A stretch of protein rich in proline gives a binder little to grip by hydrogen bonding, since proline has no backbone NH to donate. This site, on a TonB C-terminal domain-containing protein from an unclassified Gemmatimonadota bacterium, paired such a loop with a largely hydrophobic strand ending in phenylalanine. A 94-residue helical minibinder had to fit both while accommodating the polar groups among them.

Target sequence: MRTVAAAALFAVTGCLFGRHRAAREGLPPPPCVGDTAVYTAADSSVSPPRPKLPIAPPQEFAASRMTVEGIVEPDGAVRQSRVVVSGGAAADSQLVAALRQTSFRPAVRHGCAVRFALPVTVSVF

Starting binder: MPENLSLKEVKELLIRLVRRVYERLERGEISLEEAEEIFREYYERYREAFEKNPRAEKLFLRGVSFFLLNYFLGAMSFEEFEAYMEKLERELEQ

In silico complex, binder last:
Amino acid sequence: MRTVAAAALFAVTGCLFGRHRAAREGLPPPPCVGDTAVYTAADSSVSPPRPKLPIAPPQEFAASRMTVEGIVEPDGAVRQSRVVVSGGAAADSQLVAALRQTSFRPAVRHGCAVRFALPVTVSVF
Amino acid sequence: MPENLSLKEVKELLIRLVRRVYERLERGEISLEEAEEIFREYYERYREAFEKNPRAEKLFLRGVSFFLLNYFLGAMSFEEFEAYMEKLERELEQ
Repeated sequence: MRTVAAAALFAVTGCLFGRHRAAREGLPPPPCVGDTAVYTAADSSVSPPRPKLPIAPPQEFAASRMTVEGIVEPDGAVRQSRVVVSGGAAADSQLVAALRQTSFRPAVRHGCAVRFALPVTVSVF
Repeated sequence: MPENLSLKEVKELLIRLVRRVYERLERGEISLEEAEEIFREYYERYREAFEKNPRAEKLFLRGVSFFLLNYFLGAMSFEEFEAYMEKLERELEQ
């Protein structure tokens, strides 16, 4: 049983959020100067980005699961995305558009904002 | 077991279910995978009623998808879920 892995992911997400950069809580972290790498969840030194507001899932899609990967920039915007698992053309367009309209708290590494490849998965039974 | 579920009844059912699931997730009592299974079990329980009322089915499935997506991303408050369900009910009442 791999319930430990699920609990670890939940705890890691919450704990990484709390690291001490800052006297300037509530302000966005500055970008990491000179760092253009795109990070992923594989790097445990990076706290993942979080949307500032909930994302609306597509209203209908043809598959039980879809995934769009968005690149979350240090300013919190998603300007690049790719469909990883298609939910159908309409659903793909809807989720891509939703990501482009979403402002994120960016990924943070060592107290500054980095680029992050965020897979966004929507499932329906 | 209700044979026919109105849109309002499904909204109320799902809000109560999500409140319980959200609380169990926050307490660490269940994983997100276990939460998904709970929602699947409820969906199967009402499958015949949903076949008779596609709007109610859409409300349930879209509400569940919204919750699971945004809980995973760390962007969910229960108040935001309730607001979404009110919006979705209005959209489906056409």

All structures and effects on binding described here were computed, and none was measured. Each step was compared with the parent sequence, meaning the best design up to that point.

## Step 1: Glu91

E91Q was predicted to be neutral. The binder's Glu91, on helix 4, had only grazed target Gln59, and glutamine made no lasting contact, so the charge seemed to matter little.

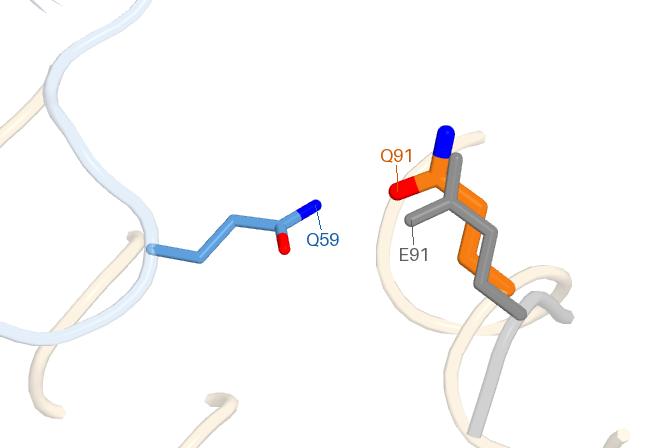
E91Q beside target Gln59, with the old side chain in gray, the new one in orange and target residues in blue. The close-ups each come from a single predicted structure, whose polar contacts are dashed; the description keeps to bonds found in a majority of the models.

## Step 2: Ala75

The prediction for A75V was also neutral. The binder's loop alanine had rested on target Pro51. Valine added packing on Leu53 and Pro54 and a backbone hydrogen bond to His20. Losses elsewhere may have offset this: binder Arg62 gave up its salt bridge to target Glu60, and binder Leu73 left target Leu118.

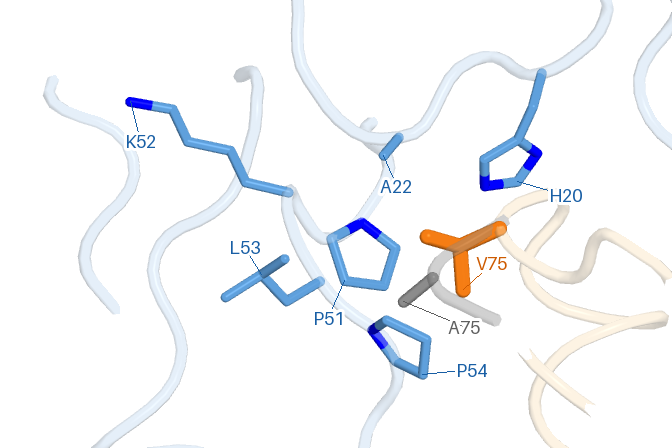
A75V with target His20, Pro51, Leu53 and Pro54.

## Step 3: Ser31 and Glu91

S31N+E91D was predicted to be neutral. Binder loop position 31 had no steady contact with the target as serine or asparagine, and the shorter Asp91 lost only a glancing touch on target Gln59.

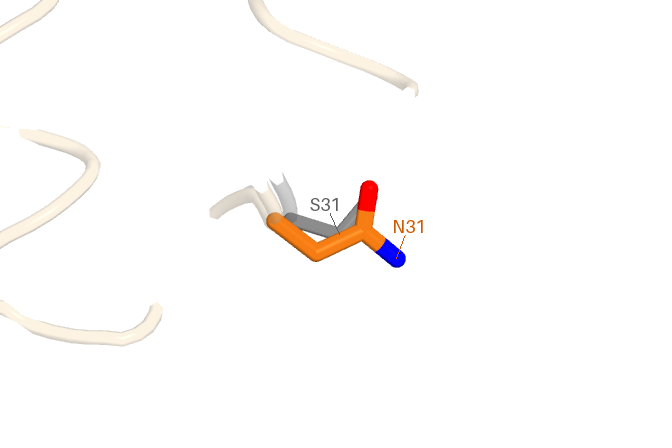
S31N, with the old binder laid onto the new pose and no target residue near enough to draw.

## Step 4: Phe66

F66A was predicted to be deleterious. From binder helix 3, the phenylalanine had covered target Pro54 and Pro57, whereas alanine reached only Pro57. Binder Met76 replaced Glu80 against Pro54, and the Arg62 salt bridge disappeared. Aromatic faces pack well on proline rings, and a methyl group was probably too small a replacement.

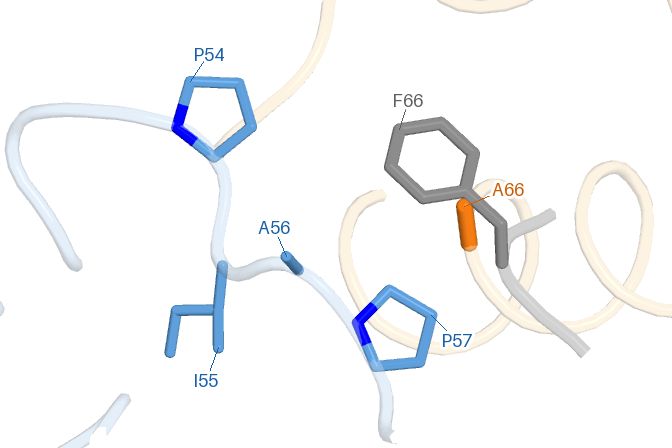
F66A against the target loop from Pro54 to Pro57.

## Step 5: Leu61 and Leu69

Together, L61Q+L69Y were predicted to be strongly deleterious. Binder Leu61 had packed on target Val124 and Phe125, but glutamine merely brushed Phe125. Tyr69 kept leucine's contacts with target Ile55, Pro57 and Val122 and added Val120. The binder shifted, losing the Arg62 salt bridge and the packing of its Asn70 on Ile55. Polarity at 61, bulk at 69 or both could have been responsible.

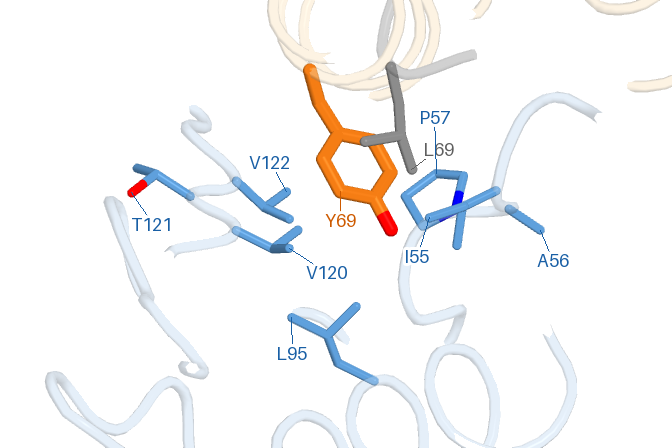
L69Y among target Ile55, Pro57, Val120 and Val122.

## Step 6: Phe39 and Tyr71

F39W+Y71T came out as deleterious in the prediction. On binder helix 2, tryptophan packed on target Phe125 as phenylalanine had. On helix 3, Thr71 met target Phe17, where tyrosine had lacked any steady partner. These contacts did not explain the decline, and neither substitution was tested alone.

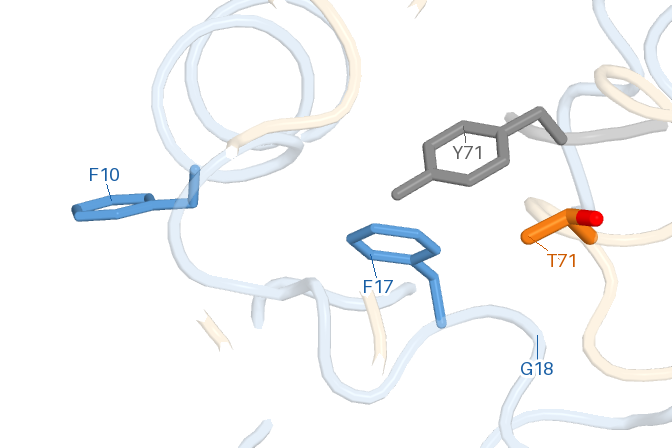
Y71T near target Phe10, Phe17 and Gly18.

## Step 7: Asn70

N70A was predicted to be strongly deleterious. The binder's asparagine, on helix 3, had packed on target Pro54 and Ile55 and hydrogen-bonded to the Ile55 backbone. Alanine only skimmed Pro54, the binder moved, and its Leu61 lost target Val124. The amide likely held the helix in register by pairing with one of the loop's available backbone groups.

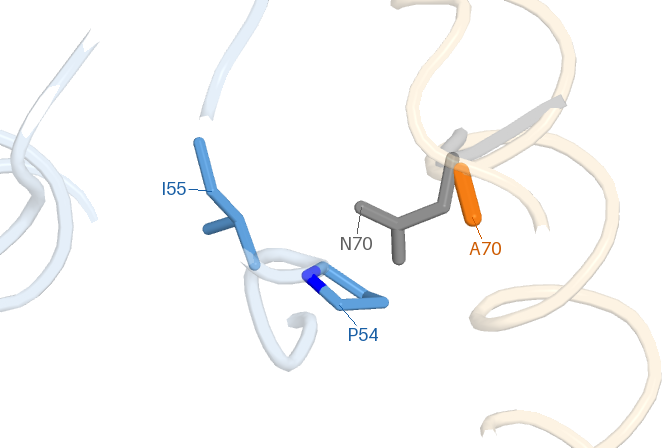
N70A next to target Pro54 and Ile55.

## Step 8: Leu69

For L69Q, the predicted effect was strongly deleterious. Binder Leu69 had spanned the target's loop and strand, touching Ile55, Pro57 and Val122. Glutamine packed on Val120 and Val122 and hydrogen-bonded to the Ile55 backbone, but lost the packing on the loop. That bond apparently could not repay the cost of putting an amide among hydrophobic side chains.

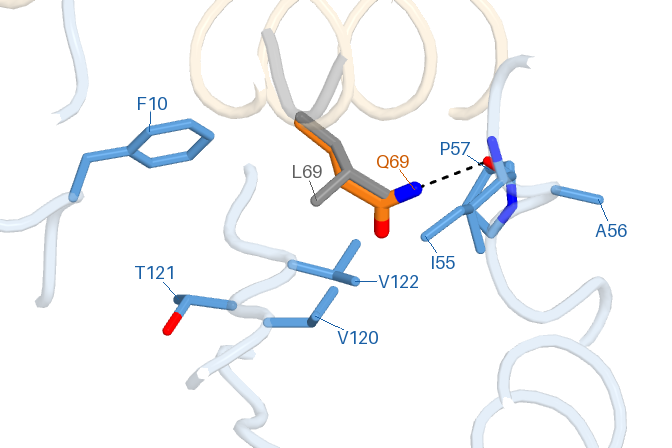
L69Q with target Ile55, Pro57, Val120 and Val122, the old binder laid onto the new pose.

## Step 9: Tyr43 and Glu80

Y43I+E80L was predicted to be neutral. Both new binder residues kept the old partners, Ile43 on target Phe125 and Leu80 on target Pro54. Binder Phe39 and Leu61 lost their contacts at the target's C-terminus, while binder Leu68 moved onto Phe125, suggesting that this ring could be surrounded in more than one way.

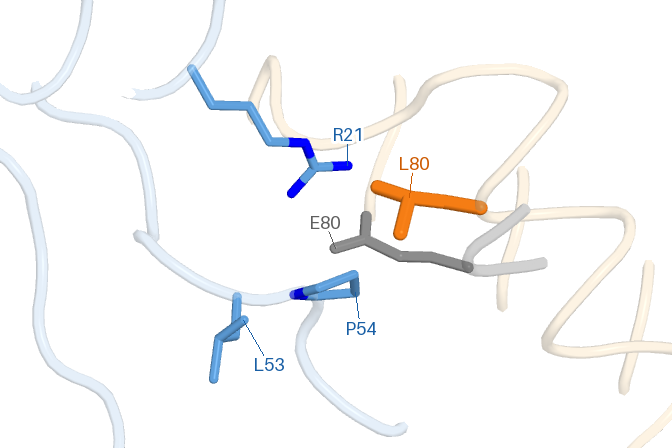
E80L near target Arg21, Leu53 and Pro54.

## Step 10: Arg62

R62L was predicted to be beneficial and became the parent sequence. From binder helix 3, arginine had packed on target Gln59, hydrogen-bonded to its backbone and formed the salt bridge with Glu60. Leucine kept only the packing, and binder Lys58 also settled against Gln59. Binder Glu36 lost its hydrogen bond to target Ser123, and binder Leu69 lost Pro57.

The contacts alone did not account for the gain. Exposed salt bridges often contribute little because water competes for both charges, so a less flexible, helix-favoring leucine may have suited this edge better.

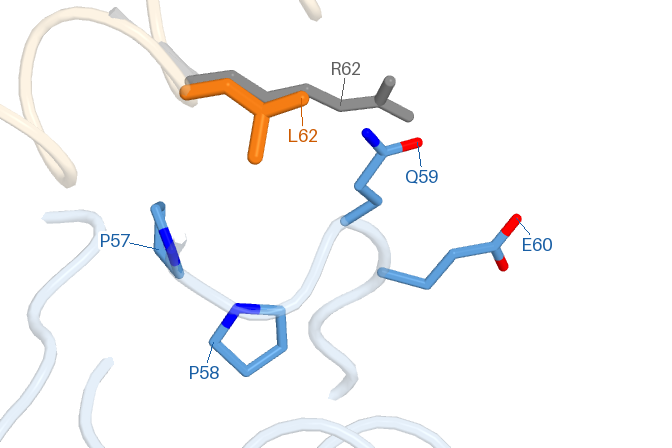
R62L alongside target Pro57, Pro58, Gln59 and Glu60.

## Step 11: Ser65 and Leu69

On the new parent, S65M+L69M was predicted to be neutral. Binder Ser65 had touched target Pro57 and hydrogen-bonded to the Ser123 backbone. Methionine traded that bond for packing on target Phe61, Val122 and Val124. Binder Met69 added target Pro57 and Val120 to leucine's partners. The binder repositioned, and the wider contact brought no predicted advantage.

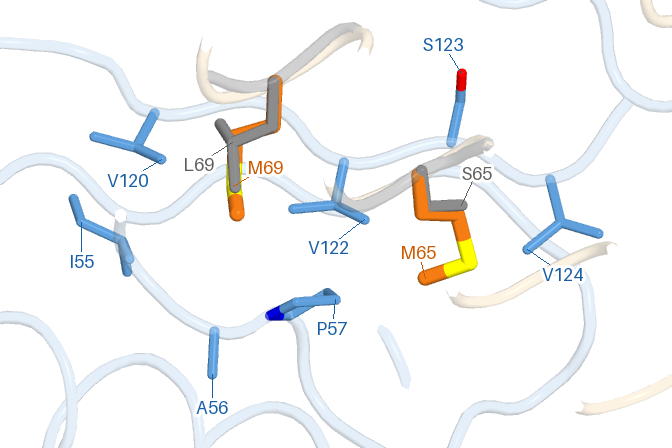
S65M+L69M with target Ile55, Pro57, Val120, Val122 and Val124, the old binder laid onto the new pose.

## Step 12: Ser65 and Glu80

The pair S65A+E80Y was predicted to be beneficial, and both substitutions joined R62L in the parent sequence. Binder Ala65 kept target Pro57 but gave up the bond to Ser123. On helix 4, Tyr80 covered target Leu53 as well as Pro54, which glutamate had already touched. The binder shifted, and its Phe66 gained target Ala56. Alanine may have steadied the helix and tyrosine may have covered the loop better, but their contributions were not separated.

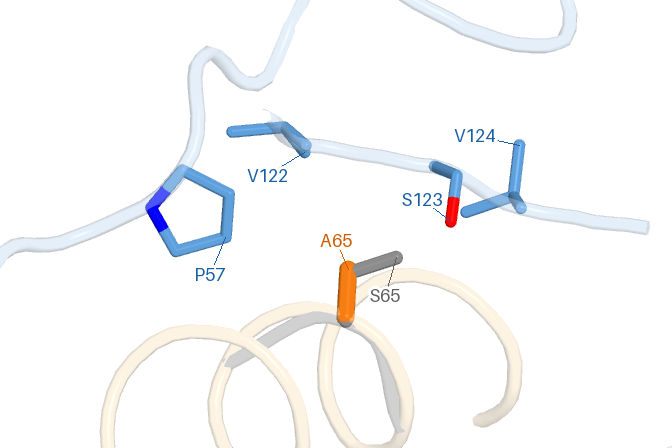
S65A with target Pro57, Val122, Ser123 and Val124, the old binder laid onto the new pose.

## Step 13: Arg40

R40K was predicted to be neutral. On binder helix 2, lysine packed against target Phe125 as arginine had, although the pose moved. Both have a hydrocarbon stem that can lie against a ring.

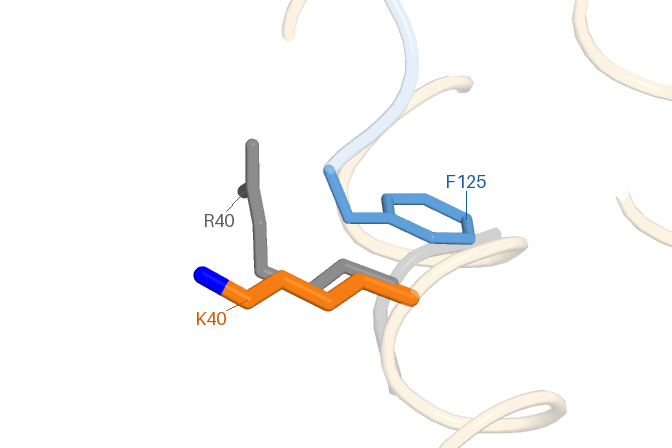
R40K beside target Phe125.

## Step 14: Arg40 and Leu69

The combination R40K+L69M likewise had a neutral predicted effect. Binder Lys40 stayed on target Phe125. Met69 kept target Ile55 and exchanged Val122 for Pro57 and Val120, which binder Leu73 also reached. One hydrophobic arrangement seemed as serviceable as the other.

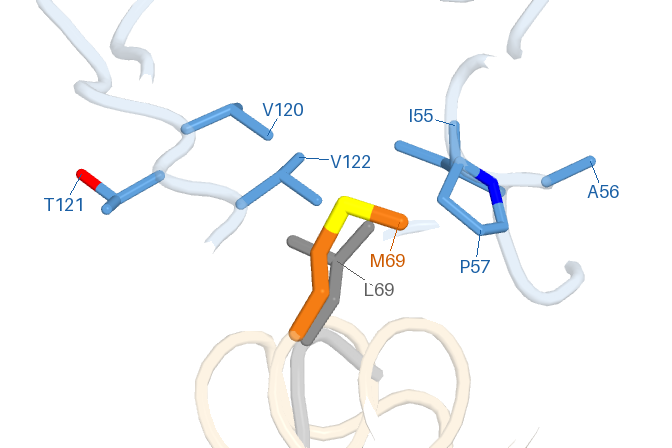
L69M among target Ile55, Pro57, Val120 and Val122.

## Step 15: Arg40

R40Y was predicted to be neutral. Tyrosine took over the binder arginine's packing on target Phe125, suggesting that the contact needed no positive charge and gained nothing from an aromatic ring.

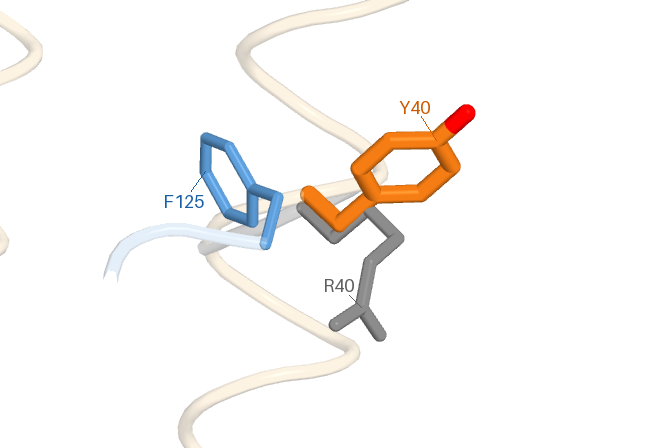
R40Y against target Phe125.

## Step 16: Arg40 and Glu91

A neutral prediction followed for R40K+E91Q. Binder Lys40 again met target Phe125. In this parent, Glu91 hydrogen-bonded to target Gln59, and glutamine preserved the bond despite a shift in pose.

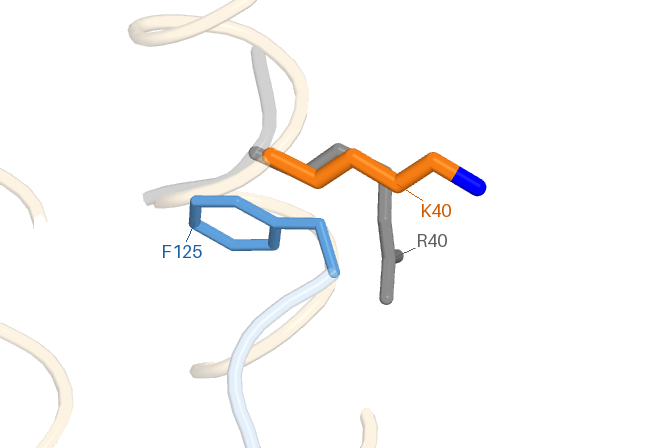
R40K next to target Phe125.

## Step 17: Leu69

Alone, L69M was predicted to be neutral. The binder's methionine again kept target Ile55 and swapped Val122 for Pro57 and Val120. As the pose adjusted, binder Leu73 gained Val120 and Phe66 lost target Ala56. Unlike glutamine, methionine presumably preserved the nonpolar character this spot needed.

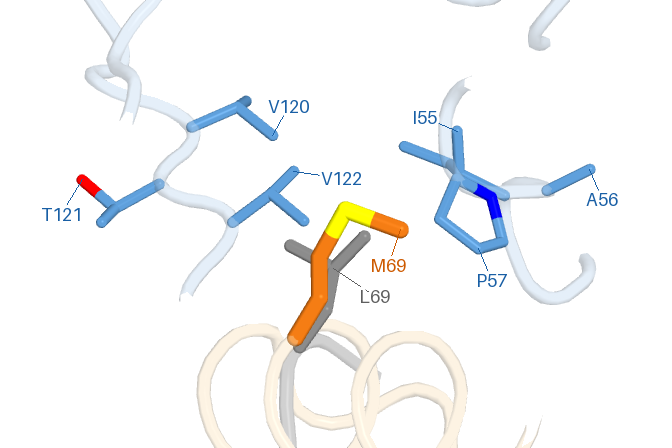
L69M with target Ile55, Ala56, Pro57, Val120 and Val122.

## What the target asks of a binder

The best design was the one from step 12, carrying R62L+S65A+E80Y. It was predicted to be a large improvement on the start, with a confidently modelled interface.

Final binder: MPENLSLKEVKELLIRLVRRVYERLERGEISLEEAEEIFREYYERYREAFEKNPRAEKLFLLGVAFFLLNYFLGAMSFEYFEAYMEKLERELEQ

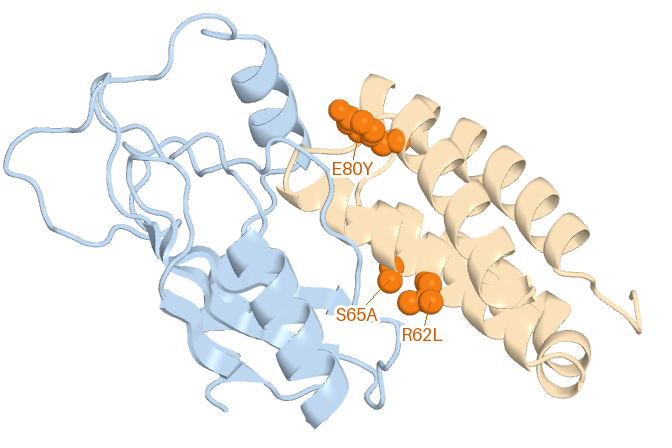
The final complex, with the target in pale blue, the binder in pale orange and the side chains changed from the start as orange spheres.

Binder helix 3 carried the core of the interface. The predictions favored an aromatic Phe66 over the target's Pro54 to Pro57 stretch, Asn70 hydrogen-bonded to the Ile55 backbone, and leucine or methionine at 69 between loop and strand. They preferred leucine to arginine at 62, beside target Gln59, and favored a small Ala65 together with Tyr80 over target Leu53 and Pro54.

Binder Phe39, Arg40, Tyr43 and Leu61 surrounded target Phe125, with position 40 accepting lysine or tyrosine equally well. Positions 75 and 91 also tolerated the modest changes tried.

The predictions argued against trimming 66 or 70 to alanine, placing glutamine at 69, and the pairs L61Q+L69Y and F39W+Y71T. Overall, they favored well-fitted nonpolar surfaces around the asparagine's backbone hydrogen bond, while extra contacts alone did not ensure a gain.